# Interface chemistry of a minibinder designed against ribosomal protein uL22

The target was large ribosomal subunit protein uL22 from unclassified Candidatus Omnitrophota.

Target sequence: MIAKAKAKYLRISPQKIRLVTVLLKGMSTEKALAVLKSMNKKGAVYLEKVLHSAIANAKNRGFKEDKLFISKVTADPGPVLKRYRAASFGRATTIRKRTSHVLVELDTKEETLSKTNKGR

Starting binder sequence: QIIAVPLGNYVAFFFKLKDNTPGVLFAPRKDYDRAREIVQLIQRIEEDDDDDDDDDDFFDRDFYREIFRALVPDDIDEEVRRMIEEMLRRFQQQ

Backbone model:
Amino acid sequence: MIAKAKAKYLRISPQKIRLVTVLLKGMSTEKALAVLKSMNKKGAVYLEKVLHSAIANAKNRGFKEDKLFISKVTADPGPVLKRYRAASFGRATTIRKRTSHVLVELDTKEETLSKTNKGR
Amino acid sequence: QIIAVPLGNYVAFFFKLKDNTPGVLFAPRKDYDRAREIVQLIQRIEEDDDDDDDDDDFFDRDFYREIFRALVPDDIDEEVRRMIEEMLRRFQQQ
């Protein structure tokens, strides 16, 4: 891991955002950004912003953007907000508004390329 | 219930949602575990009755198509595509 970024308290359930995180695992940052932009959905926008932050952190440490890939991307449960909706006959139902904490870790392909060149 | 059918360098996952809507996810064989996890997540999301929290419209059925597009090569063999469509039709009749 050469760079990471986090976003906490995102108002999207962990199961739903995991559809995207599972898809992105192992992708190059270039491909991942393209996929996220094509989705045009709120959950993908959250991940796009976190990914941009991780890329910026890697560039600040001197790594080339075109060699970066997603080594780890996870969504963990955050706090659950409870809301109440009035129901018939004086009853109430509970509405749960879930949140997520997202982590993106990047790594670089440069070490792998070096090993490949040593006699392959 | 998920049915995985190997197709050379690819795998096709056939599944049904709670409302009996049939689905297929086609992916490279190297992505077998990732694709299976995605199908399982979709089934859990569609079965979760506790999903009456706020406005989750950004995770609708059109969103699942974007996930599938990201896994499926745009340039698949026409014969493979026809085979998948026929398998899906037969799966729907069950």

All structures and outcomes described here were computed, so they express the predicted quality of an interface and rest on no experiment.

## The first helix and positions away from the interface

Trial 1 introduced R34K/D57N/D62S into the starting binder and was computed to be neutral. In the binder's first helix, R34 had rested against target V22 and hydrogen bonded to the backbone of V22, L23 and K25. Lysine, also a long, positively charged donor, retained the bonds to target L23 and K25, which probably made it an adequate substitute. Binder N57 and S62 only grazed target K41, and the starting design remained the running best.

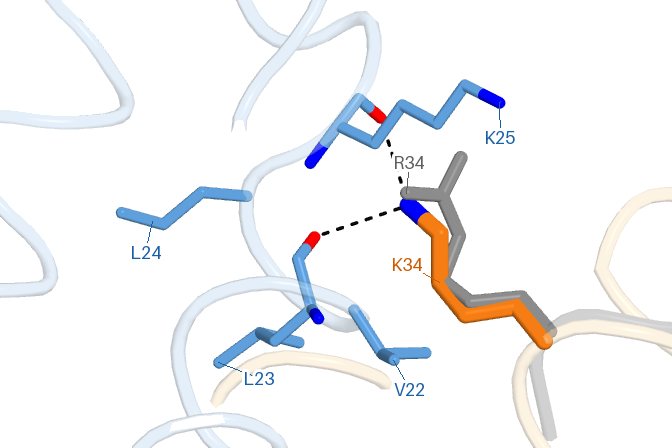
R34K is shown beside target V22, L23, L24 and K25, with the old side chain gray, the new one orange and target residues blue. Throughout, dashed lines are the polar contacts of just the one model drawn; a bond that most other predictions lack is treated as absent in the text.

For G23R/E85M, in trial 2, the computed effect was again neutral. These positions, in the binder's third strand and third helix, made no lasting contact with the target before or after. Binder Y64 lost its contact with target L19 at no evident cost, and neither change was kept.

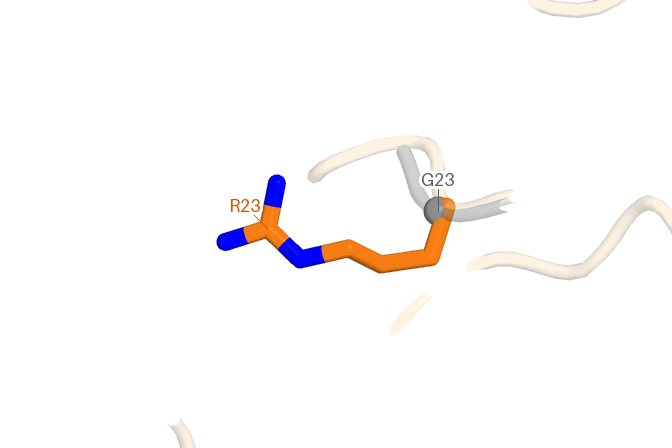
G23R is shown with no target residue near enough to be drawn.

Trial 3, R34H/D53L/D57E, was computed to be strongly unfavorable. The binder could no longer be placed reliably on the target. Histidine is shorter than arginine and usually uncharged, so it may have served the target backbone poorly. However, the other changes altered the acidic loop following the binder's first helix, and the cause could not be assigned.

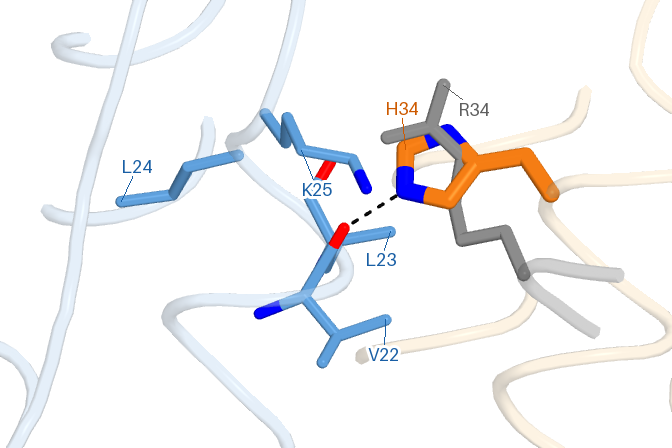
R34H is shown with target V22, L23, L24 and K25.

## The acidic loop and the hydrophobic face

In trial 4, R44E/D51E was computed to make little difference and was not retained. Binder D51, in the loop, had formed a salt bridge with target K16, whereas the longer glutamate only brushed target I95 and R96. Binder position 44 stayed at the fringe of target Q15 despite its reversed charge. The salt bridge thus appeared dispensable in this setting.

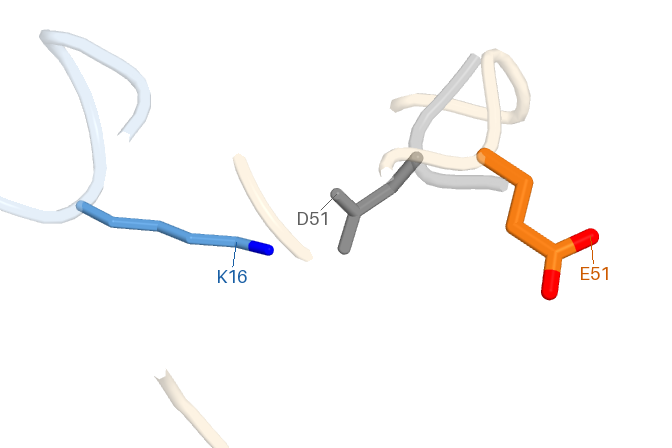
D51E is shown with target K16.

The pair I42M/F59D, tested in trial 5, was computed to be unfavorable. Methionine preserved the contact between binder position 42 and target L19. In the loop, however, F59 had lain against target K16 and L19, and aspartate made no persistent contact. The binder shifted, gaining some contacts along its first helix, while I45 parted from target Q15 and K16 and D54 lost its salt bridge with target R11. Placing a charge where a ring had covered leucine seemed the likelier cause, though it was not tested alone.

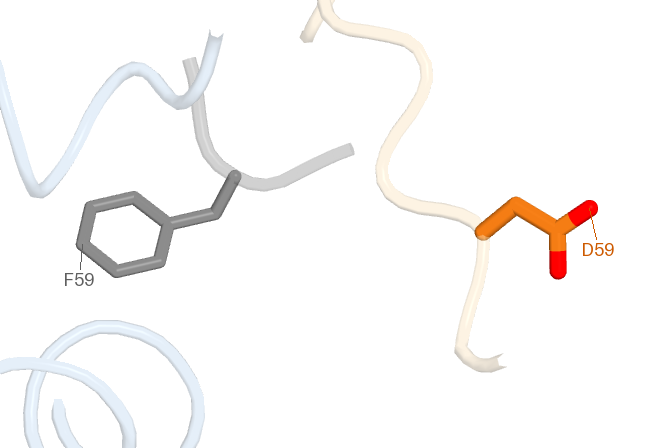
F59D is shown with the old binder laid onto the new pose and no target residue close enough to be drawn.

Trial 6 combined R34F/F58W/L71F, which was computed to be highly unfavorable. No dependable binding arrangement emerged. In the running best, binder F58 had contacted target I12 and K41, and L71, in the second helix, had met target L23. Larger side chains may have crowded these sites, while phenylalanine at binder position 34 could not donate the hydrogen bonds that arginine had supplied.

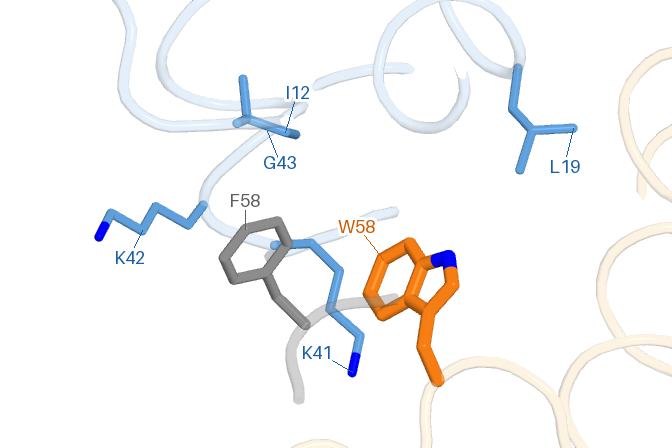
F58W is shown with target I12, L19, K41, K42 and G43, the variant being laid onto the earlier design's pose.

With L41V/F58L, trial 7 was computed to be unfavorable. Binder L41, in the first helix, had spanned target R18 and L19, but valine reached only L19. Similarly, leucine at binder position 58 held on to target K41 and lost I12. Both replacements were hydrophobic but smaller, suggesting that reach mattered as well as nonpolar character.

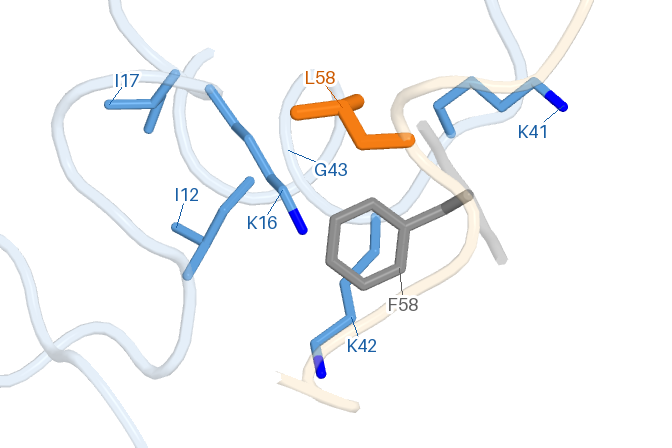
F58L is shown among target I12, K16, I17, K41, K42 and G43.

I45L/L71T followed in trial 8 and was computed to be markedly unfavorable. The model gave no trustworthy placement for this variant. Binder I45 had fitted against target Q15, K16 and L19, where the different branching of leucine may have been awkward. Alternatively, the short, polar threonine at binder position 71 may have covered target L23 poorly. The starting design was still the running best.

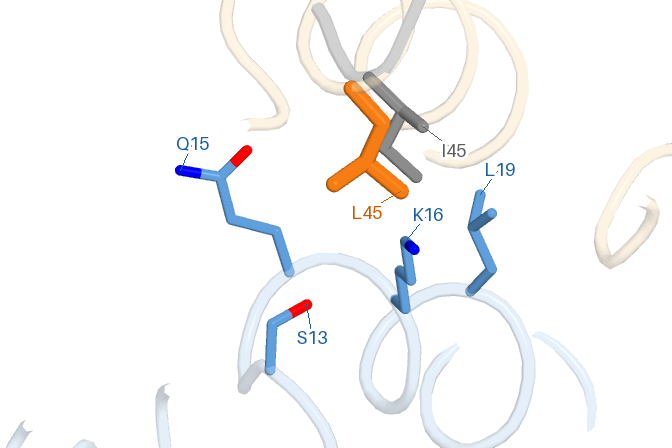
I45L is shown with target S13, Q15, K16 and L19.

## The paired helices

Trial 9 made the changes F63M/E66V/E86R, and the combination was computed to be favorable. In the binder's second helix, F63 had contacted target L19, V20, M39 and K41, of which the flexible methionine kept M39 and K41. Valine at position 66 met target S38 as well as M39, plausibly offering that methionine a better neighbor than charged glutamate. Binder R86 made no steady contact.

Elsewhere, binder I38 gained packing against target L19 and L23, and D52 against target I95, while F59 left target K16 and L19 and Y64 also left L19. The benefit may have come from this redistribution, although no single change could be credited. All three were carried forward in the new running best.

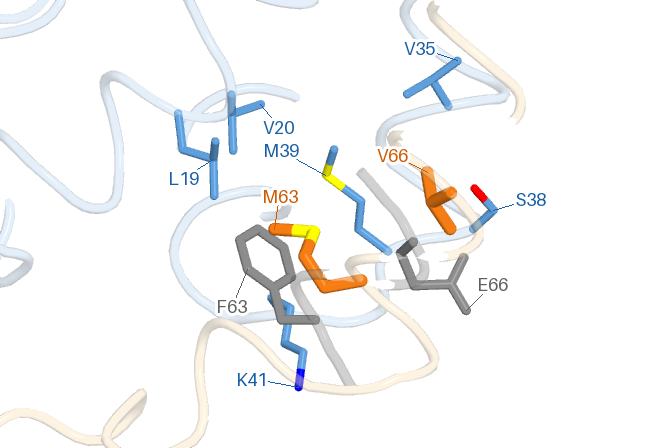
F63M/E66V is shown with target L19, V20, V35, S38, M39 and K41.

On that background, trial 10 tested I38R/D51T/D54W, computed to be strongly unfavorable. The binder's position on the target became uncertain. Its I38 had occupied a hydrophobic patch formed by target L19, V22 and L23, where arginine would be costly to bury. The loop changes also removed negative charge near a basic surface, including the carboxylate of D54, by then paired with target K42. Either effect could have contributed.

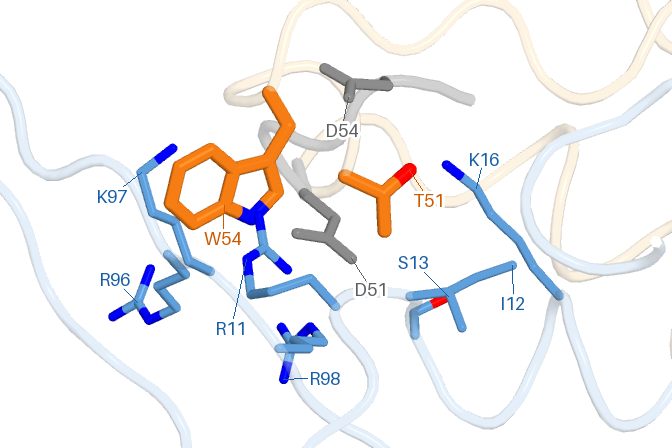
D51T/D54W is shown on the earlier design's pose, with target R11, I12, S13, K16, R96, K97 and R98.

Trial 11, L41N/R44H/D74S, was likewise computed to be very unfavorable. Asparagine at binder position 41 retained target L19 but lost R18, as valine had. Binder H44 remained marginal to target Q15, and position 74 stayed out of contact. Packing also disappeared between binder I38 and target L19, I45 and target Q15, and D52 and target I95. A shorter, polar residue within the hydrophobic face may have loosened the helix's fit.

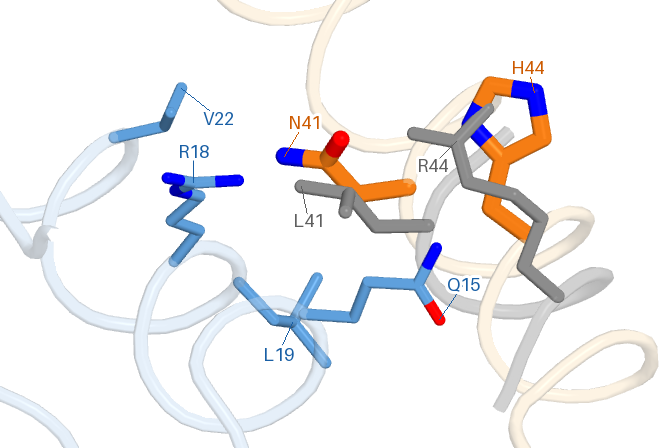
L41N/R44H is shown with target Q15, R18, L19 and V22.

The computed effect of I38V/R44T/D74Y in trial 12 was unfavorable by a wide margin. No reliable complex was obtained. Of the altered binder residues, only I38 had been closely engaged, so trimming it may have weakened packing against target L19, V22 and L23. The contacts alone did not explain so large an effect, and the design from trial 9 remained the running best.

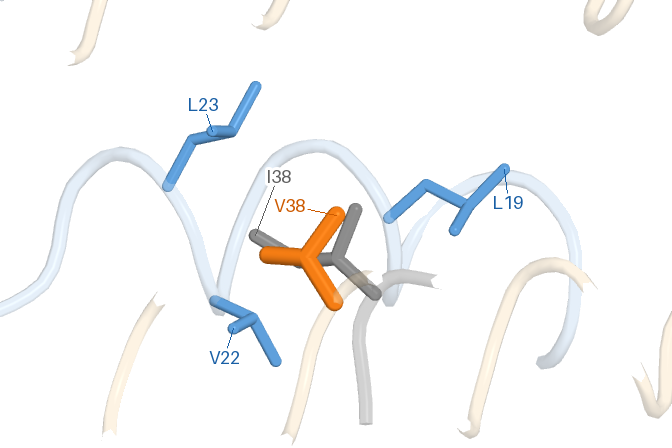
I38V is shown with target L19, V22 and L23.

## The loop and the rim of the interface

In trial 13, D51E/D56P was computed to be favorable. Binder D51 had only skimmed the target in the running best, whereas glutamate hydrogen bonded to target S13 and lay against R98 in a salt bridge. Proline, like the aspartate it replaced, scarcely touched target K16. Nearby, binder D54 exchanged its salt bridge to target K42 for a backbone-to-backbone hydrogen bond with R11 and a hydrogen bond to Y46. Binder D55 settled against target K41, while R34 lost its bond to target K25.

Proline restricts the backbone and may have organized the loop. Since D51E had brought no gain in trial 4, any benefit from it apparently depended on its surroundings. Both changes entered the running best.

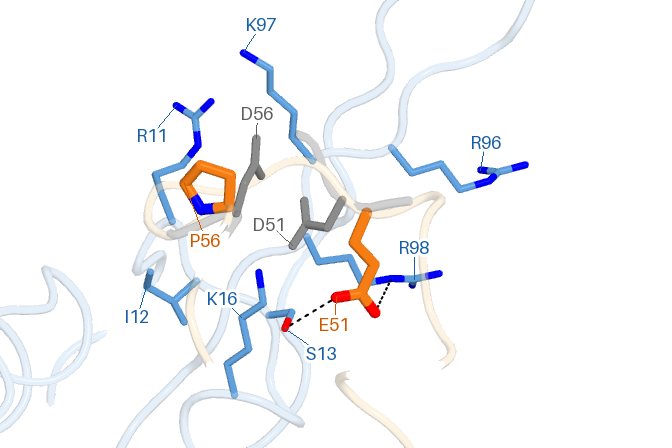
D51E/D56P is shown with target R11, I12, S13, K16, R96, K97 and R98.

Trial 14 introduced I2T/R34K/M83R, which was computed to be neutral and was set aside. Binder K34 packed against target V22 and L23 and restored the hydrogen bond to the backbone of K25. Binder positions 2 and 83 remained out of contact. Meanwhile, binder E51 lost its polar links to target S13 and R98, and D52 its backbone bond with target R96, perhaps offsetting any gain.

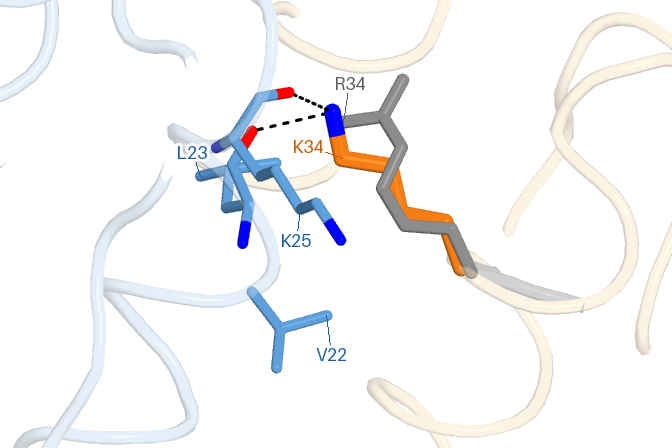
R34K is shown with target V22, L23 and K25.

R34K/E51D/V66A, in trial 15, was computed to be neither favorable nor unfavorable. Lysine behaved as before, and aspartate at binder position 51 kept the salt bridge with target R98, though not the hydrogen bond to S13. Binder A66 retained target M39 but lost S38, while A70 gained contacts with target K31 and V35. The tolerated return to aspartate hinted that proline had mattered in trial 13, without isolating its effect. The running best was unchanged.

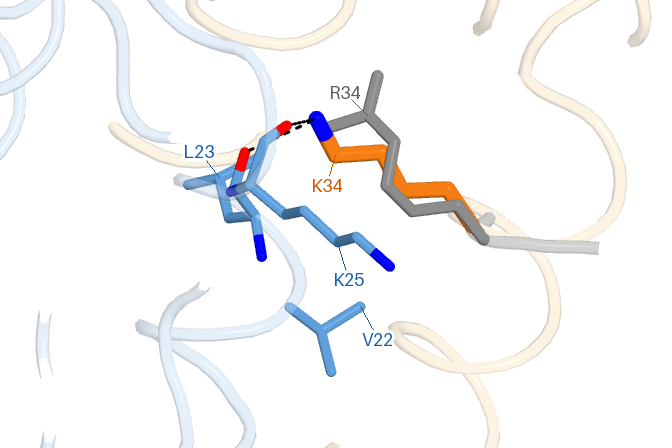
R34K is shown alongside target V22, L23 and K25.

For trial 16, R44E/E47A/D48N, the computed outcome was neutral. Binder R44 had leaned against target Q15, and both E44 and N48 now hydrogen bonded to that residue. Binder position 47 made no lasting contact, and E51 lost its hydrogen bond to target S13. New bonds at the rim may have been worth little because water competes for such sites. These changes were not kept.

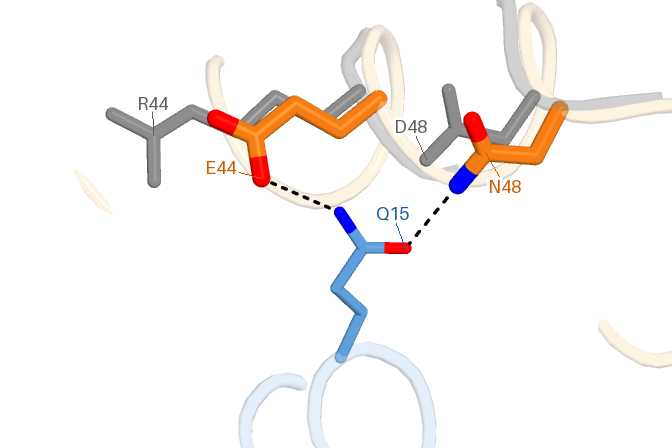
R44E/D48N is shown with target Q15.

## The interface as a whole

The best design overall came from trial 13 and carried D51E/D56P/F63M/E66V/E86R. Relative to the start, these changes together were computed to be strongly favorable, and the interface was predicted with confidence.

Final binder sequence: QIIAVPLGNYVAFFFKLKDNTPGVLFAPRKDYDRAREIVQLIQRIEEDDDEDDDDPDFFDRDMYRVIFRALVPDDIDEEVRRMIERMLRRFQQQ

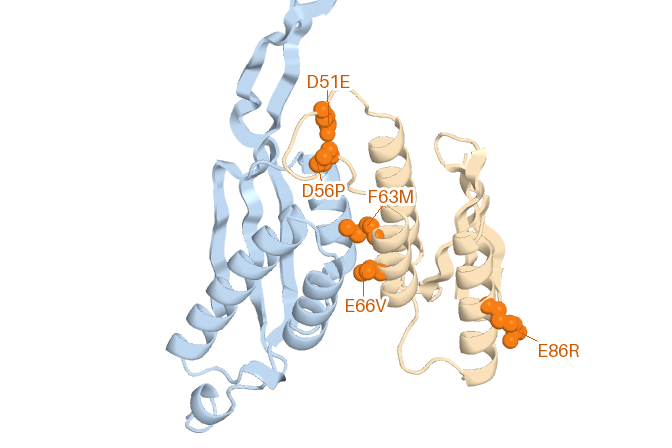
The final complex is shown with the target pale blue, the binder pale orange and side chains that differ from the start as orange spheres.

The predictions favored a closely fitted hydrophobic face over target L19, V22 and L23, supplied by binder I38, L41, I42 and I45 in the first helix and I67, A70 and L71 in the second. Binder F58 extended this face toward target V20 and K41, and M63 and V66, introduced together, covered target M39. Binder position 34 accommodated either arginine or lysine as a long, positive donor to the target backbone, while position 44 tolerated either charge.

Against the target's basic surface, including R11, K16, K41, K97 and R98, the predictions favored an acidic binder loop at positions 51 to 55, followed by P56 and supported by D60, that offered hydrogen bonds as well as charge. They disfavored combinations that shortened, enlarged or reshaped the binder side chains at 38, 41, 45, 58 and 71, put polar groups into the hydrophobic face, placed a ring at 34, or exchanged loop acids for bulky nonpolar residues. Because every trial combined changes, each preference at a single position remained an inference.